# Mutating a minibinder against a sulfur relay protein

The target is a bacterial sulfur relay protein of the TusE/DsrC/DsvC family.

Target sequence: MPTLEHNGSSFEVDEDGFLLKGDDFNADWVDYVKGVEGISEMTDEHQKVIDALQEYYKKNGIAPMVRILSKTTGFPLKRIYELFPSGPGKGACKMAGLPKPTGCV

Starting binder sequence: SGDALIDFVLNIFKEIYKILDKIIDKILAAFRKKHPGDKKGERRLKRIIRSIQYKVDEIKEDIMVPVMKIAKLLN

All structures and binding effects described here are computed predictions, not laboratory measurements.

## D3E/E58L

Problem: Is D3E/E58L likely to harm binding, compared with the starting design?

Solution: Yes, it is likely very harmful. In the starting binder, D3 on helix 1 forms a salt bridge with target K78, and E58 on helix 2 forms one with target K100. D3E lengthens the first side chain, while E58L removes the charge of the second. The mutant cannot be placed reliably on the target, so its contacts cannot tell us which mutation matters. The starting design remains the current lead.

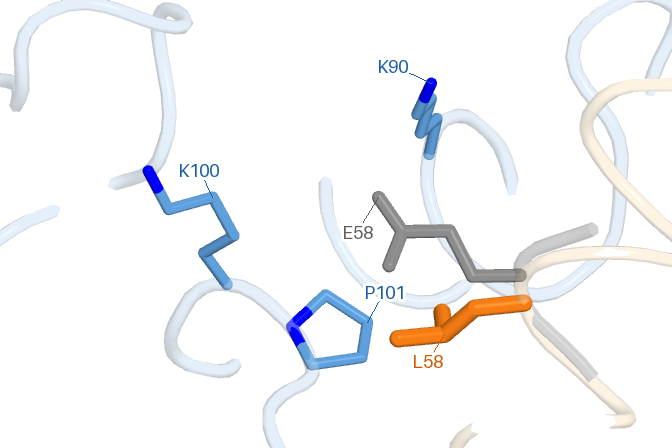
E58L is shown with the old side chain in gray, the new one in orange, and target K90, K100 and P101 in blue. Throughout, dashed lines are the polar contacts of just the one model drawn; the description keeps to bonds found in a majority of the models.

## D57G

Problem: Is the D57G mutant predicted to be a worse binder than the current lead?

Solution: Yes, it is predicted to bind worse. Binder D57, on helix 2, rests against target M65 and V66 and hydrogen-bonds to the V66 backbone. Glycine has no side chain to do either job. The binder shifts, with Y17 and D21 losing target R67 and Q53 losing target M65, which suggests that D57 helps position both helices.

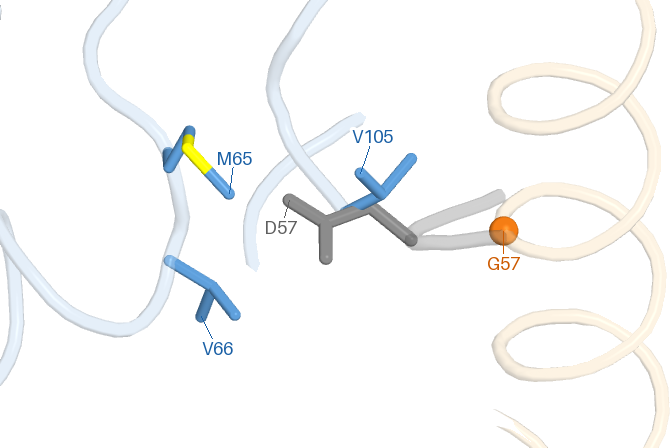
D57G is shown with target M65, V66 and V105.

## D57P

Problem: Going by predicted binding, is D57P a mutant you would regret ordering?

Solution: Probably, as predicted binding gets far worse. No dependable bound structure emerges. Proline lacks the carboxylate that bonds to the backbone of target V66, and it may also distort binder helix 2, since it cannot donate a helical hydrogen bond.

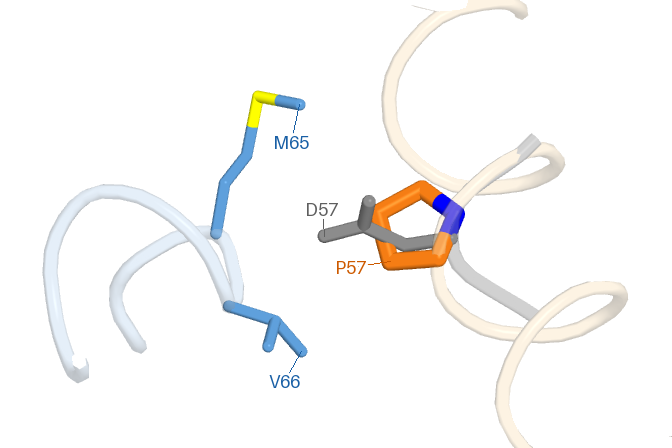
D57P, laid onto the earlier design's pose, is shown with target M65 and V66.

## L10F/Y17L

Problem: Judge the L10F/Y17L mutant: does modelled binding drop?

Solution: No, modelled binding climbs. Both positions lie on binder helix 1. L10 meets only target K78, whereas the larger F10 also reaches target L77 and Y81. Y17L gives up the contact with target R67, and binder D3 and E61 lose their salt bridges to target K78 and K90.

The added nonpolar packing may outweigh these losses, but neither mutation can be credited separately. This mutant becomes the current lead.

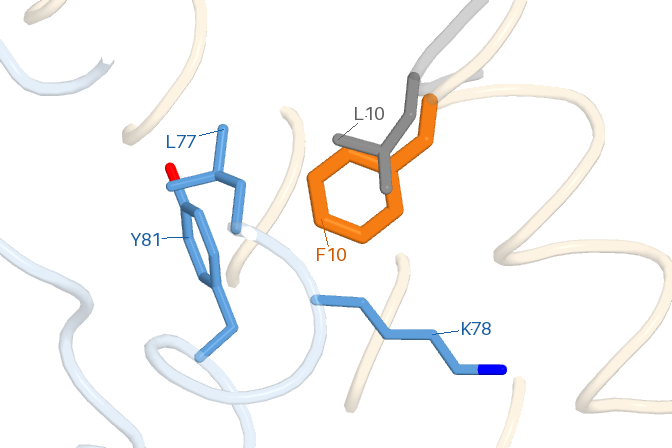
L10F is shown with target L77, K78 and Y81.

## F10W

Problem: Is the F10W mutant expected to be a weaker or stronger partner for the target?

Solution: Weaker, by the prediction. Tryptophan touches target L77, K78 and Y81 just as phenylalanine does, while nearby binder I6 loses contact with target K78. The bulkier ring finds no new partner and may hold this part of helix 1 away from the surface.

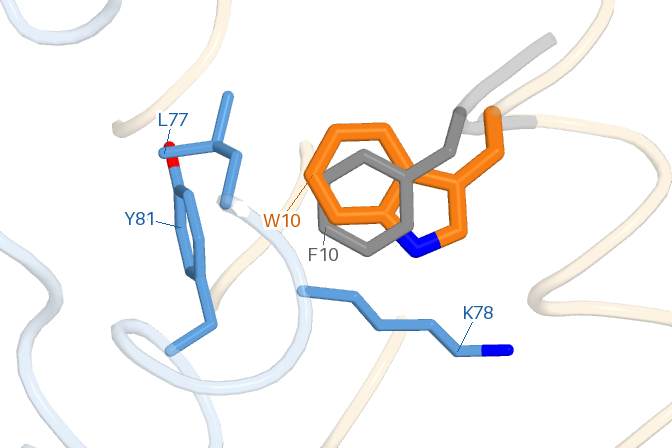
F10W is shown with target L77, K78 and Y81.

## F10L/E58S/K60V

Problem: Is F10L/E58S/K60V likely to be harmful to binding?

Solution: No, it is likely beneficial. Back at leucine, binder position 10 keeps target L77 and K78 but releases Y81. On helix 2, E58S trades the salt bridge with target K100 for a faint contact with V105, and K60V leaves target L77 and just grazes Y81. Binder L17 now meets target R67, and binder D57 regains target M65.

Smaller side chains may let the helices settle more comfortably, although their separate effects are unresolved. All three mutations join Y17L in the current lead.

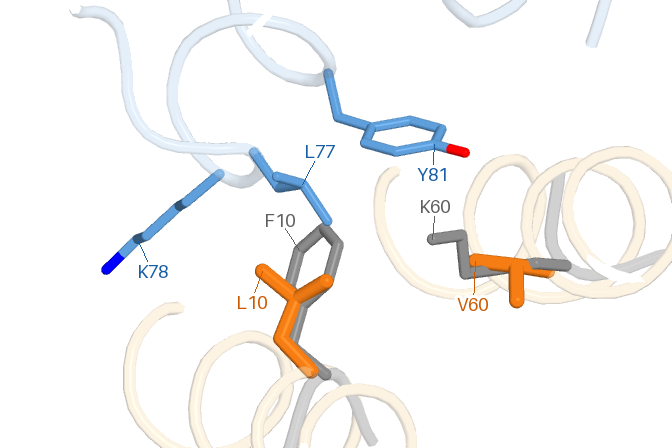
F10L and K60V are shown with target L77, K78 and Y81.

## D7N

Problem: After D7N, is the design predicted to bind worse than the current lead?

Solution: No, it is predicted to bind better. Binder D7, on helix 1, forms a salt bridge with target K78, which the neutral N7 only brushes. However, binder D3, a helical turn away, now lies against that lysine and takes over the salt bridge. Binder R50 also gains a hydrogen bond to the backbone of target G103.

A plausible reading is that pairing the lysine with D3 seats the binder better. D7N is carried into the current lead.

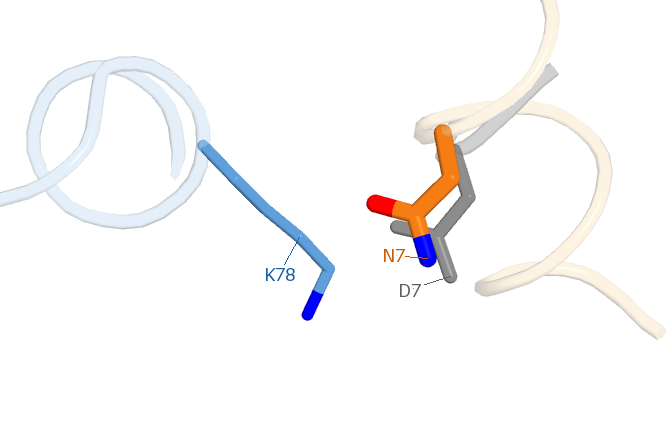
D7N is shown with target K78.

## L10F

Problem: Would the binding prediction make you regret ordering L10F on the current lead?

Solution: Probably, since predicted binding becomes far worse. Binder F10 again adds target Y81 to its contacts with L77 and K78. Meanwhile binder D3 stops packing against target K78, and binder R50 loses its hydrogen bond to target G103.

This mutation was part of an improvement earlier, but alongside Y17L and in a different background. Here it is isolated, and the ring seems to unsettle the wider fit despite touching more of the target.

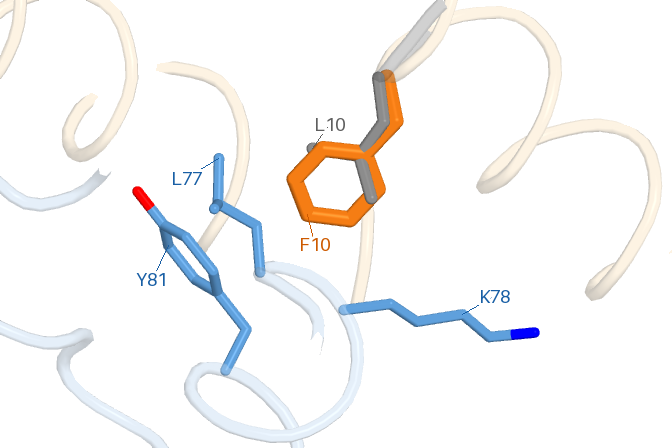
L10F is shown with target L77, K78 and Y81.

## E61K

Problem: Judge the E61K mutant: does computed binding drop?

Solution: Yes, computed binding drops steeply. Binder E61, on helix 2, nestles against target Y81, G87, P88 and G89 and hydrogen-bonds to the backbone of G89 and K90. These last residues lie at the start of a helix, where exposed amide groups generally welcome a negative charge. Lysine cannot accept those hydrogen bonds and touches only target V66 and P88, which probably explains the loss.

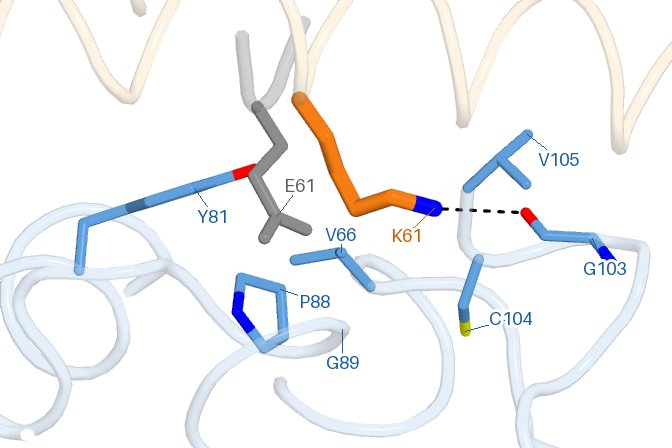
E61K is shown with target V66, Y81, P88, G89, G103, C104 and V105.

## Q53F/Y54Q/M64I

Problem: Should we expect Q53F/Y54Q/M64I to make a weaker or stronger partner?

Solution: Much weaker, the prediction suggests. All three positions are on binder helix 2. F53 retains target M65, and I64 retains target Y81. Y54, however, spreads across the target loops I62 to M65 and P101 to G103, whereas Q54 keeps only I62, G103 and the hydrogen bond to the A63 backbone. Loss of the broad aromatic ring is a likely contributor, though this mutant does not isolate it.

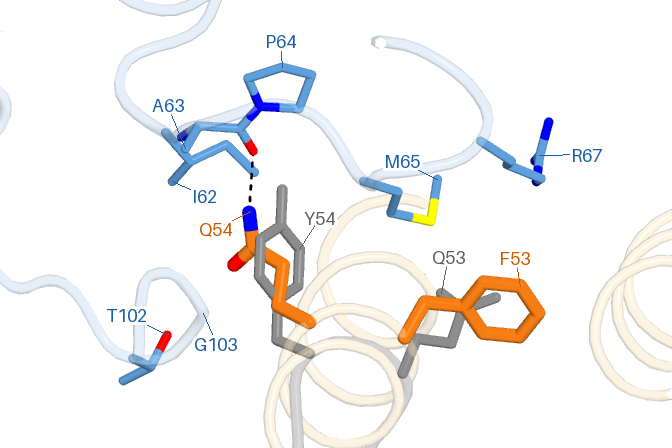
Y54Q and Q53F are shown with target I62, A63, P64, M65, R67, T102 and G103.

## E61V

Problem: Is E61V likely to hurt binding?

Solution: Yes, it is likely to hurt a great deal. Binder V61 reaches only target P88, and the hydrogen bonds to the G89 and K90 backbone disappear. Binder R50 and Y54 lose contacts too. Because valine is uncharged, the cost of changing E61 seems to go beyond charge reversal: the site appears to need a long side chain that accepts hydrogen bonds.

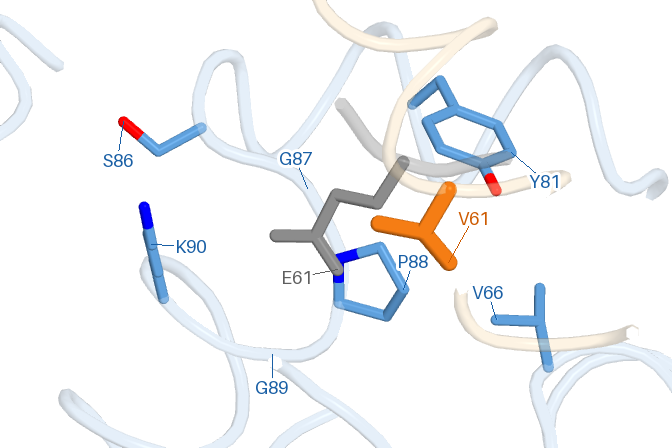
E61V is shown with target V66, Y81, S86, G87, P88, G89 and K90.

## Y54I/E61K

Problem: Is Y54I/E61K modelled as a worse binder than the current lead?

Solution: Yes, it is modelled as binding far worse. Its placement is too uncertain to describe new contacts. Isoleucine lacks the ring that binder Y54 lays across the target loops, and lysine lacks the carboxylate of binder E61. Since E61K alone is already very unfavorable, this mutant says little about Y54I.

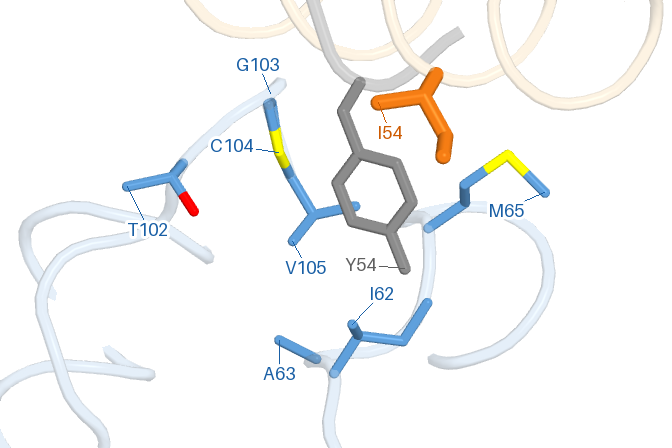
Y54I is shown with target I62, A63, M65, T102, G103, C104 and V105.

## R50T/E61Q

Problem: On predicted binding, is R50T/E61Q an order you would regret?

Solution: Probably, because predicted binding gets worse. Binder R50, on helix 2, touches target I62 and G103 and bonds to the G103 backbone, while the shorter T50 makes no lasting contact. Binder Q61 keeps the hydrogen bond to the backbone of target G89 but loses the one to K90.

Glutamine preserves glutamate's length and some of its bonding, which may be why the decline is milder than with lysine or valine. The share due to R50T is unknown.

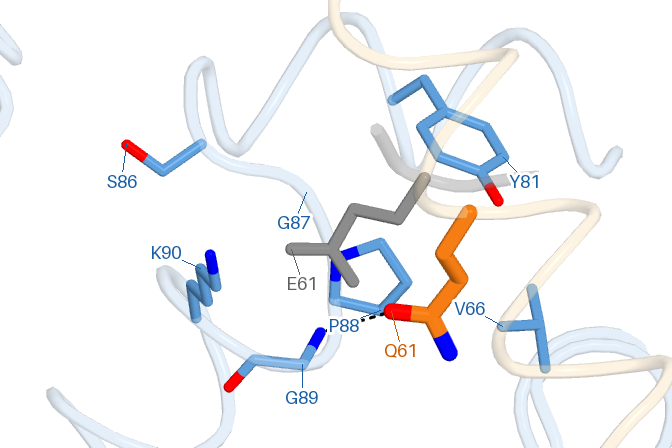
E61Q is shown with target V66, Y81, S86, G87, P88, G89 and K90.

## S51R

Problem: Judge the S51R mutant: does predicted binding drop?

Solution: No, predicted binding holds about steady. Binder S51, on helix 2, only skims target T102, and arginine finds no stable partner, so the position appears peripheral. Binder D3 also stops packing against target K78, suggesting that this contact alone is not decisive. The current lead keeps S51.

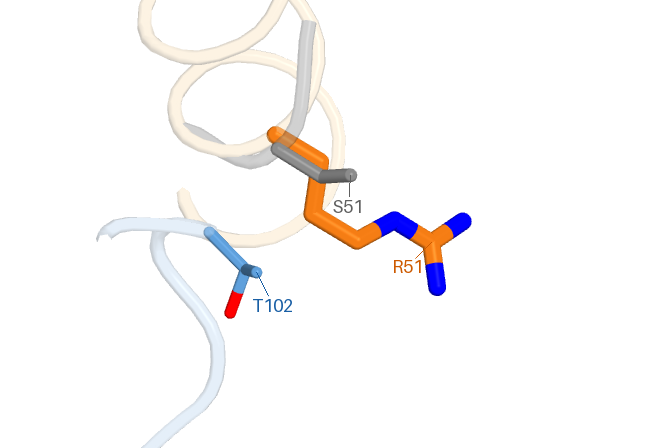
S51R is shown with target T102.

## D57Y/E61H/M68Y

Problem: Is D57Y/E61H/M68Y predicted to be a weaker or stronger partner?

Solution: Far weaker, according to the prediction, and without a trustworthy bound arrangement. Along binder helix 2, rings replace both acids that bond to the target backbone at V66, G89 and K90, as well as the flexible M68 that lies against target Y81 and E82. Lost hydrogen bonds and crowding are plausible causes, but no single mutation can be blamed.

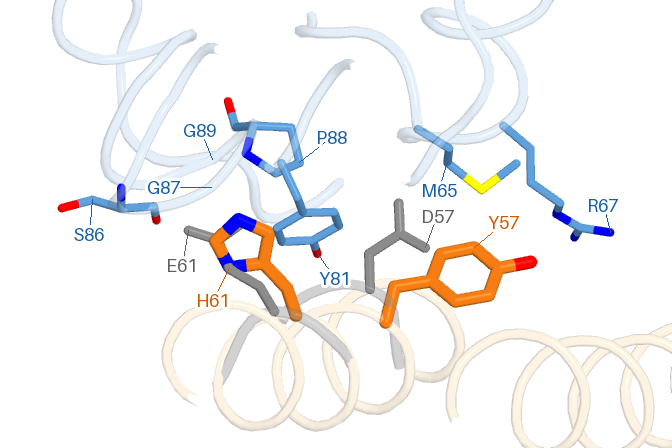
E61H and D57Y, laid onto the earlier design's pose, are shown with target M65, R67, Y81, S86, G87, P88 and G89.

## N11K/L17D

Problem: Is N11K/L17D likely to be harmful to binding?

Solution: Yes, it is likely harmful. On binder helix 1, position 11 has no persistent target contact before or after. L17 leans on target R67, and although aspartate could in principle pair with arginine, D17 does not engage it. Binder R50 also loses its bond to target G103, and binder Y54 loses target P101. Opposite charges apparently need suitable geometry too, though an indirect effect of N11K remains possible.

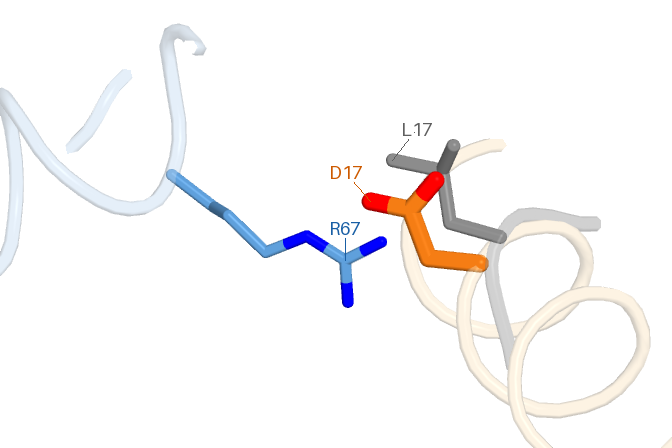
L17D is shown with target R67.

## D21S/D57Q/D62N

Problem: After D21S/D57Q/D62N, is the design expected to bind worse than the current lead?

Solution: Yes, it is expected to bind worse. D21S removes the salt bridge from binder helix 1 to target R67. On helix 2, Q57 keeps target M65 and the backbone bond to V66 but no longer packs against V66, while D62N reduces a salt bridge with target K90 to a hydrogen bond. New hydrogen bonds from binder S58 to that lysine seem insufficient to offset the combined losses.

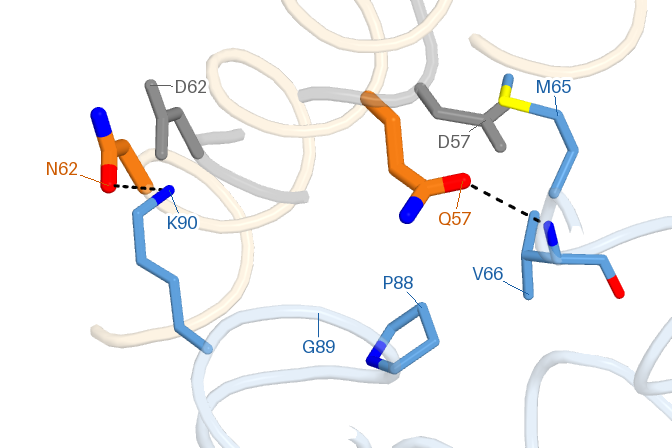
D57Q and D62N are shown with target M65, V66, P88, G89 and K90.

## L10Y

Problem: Is L10Y something you would regret ordering, given its modelled binding?

Solution: Probably, as modelled binding gets far worse. Binder Y10 touches target L77 and K78, just as leucine does. That lysine, though, loses its salt bridge with binder D3 and gains a hydrogen bond with binder N7. As with phenylalanine in this background, the ring seems to disturb neighboring interactions. The current lead keeps L10.

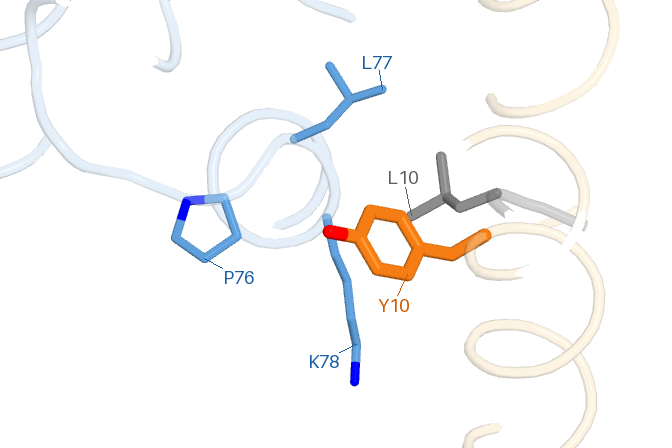
L10Y is shown with target P76, L77 and K78.

## Y17L/E58S/K60V/D7N together

The best design overall is the lead established by D7N, which also carries Y17L, E58S and K60V. It is predicted to bind far better than the starting design, and its interface is modelled with confidence.

Final binder sequence: SGDALINFVLNIFKEILKILDKIIDKILAAFRKKHPGDKKGERRLKRIIRSIQYKVDSIVEDIMVPVMKIAKLLN

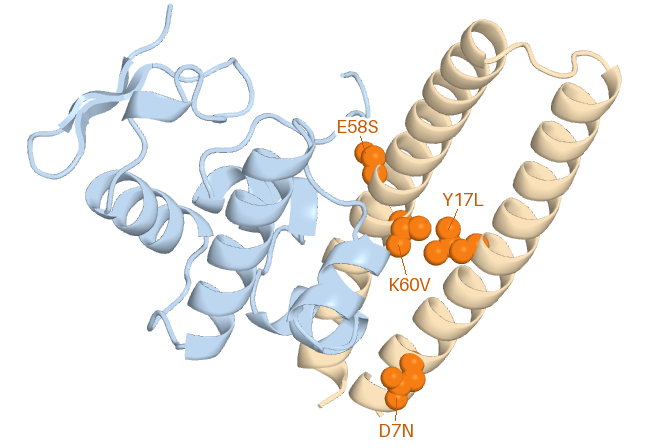
The final complex is shown with the target in pale blue, the binder in pale orange, and side chains that differ from the start as orange spheres.

## What this target wants from a binder

On binder helix 2, the predictions favor acids that hydrogen-bond to the target backbone: D57 at target V66, and E61 at target G89 and K90. Single mutations support both. They also favor keeping binder Y54 across the target loops, R50 at target G103 and D62 at target K90, although that evidence comes from combined mutations. Binder M64, V65 and M68 supply nonpolar contacts around target Y81, E82 and S86.

On helix 1, the favored arrangement places a moderately sized leucine at position 10 against target L77 and K78, with a neutral N7 and an acidic D3 beside that lysine. Binder L17 and D21 offer target R67 packing and charge pairing. The smaller binder residues S58 and V60, on helix 2, belong to the favored combination despite making little contact.

The predictions argue against glycine or proline at binder position 57, lysine or valine at 61, and aromatic rings at 10 in the final background. Across these mutants, they favor preserving the hydrogen bonds to the target backbone and the fit of both helices over adding bulk at one site.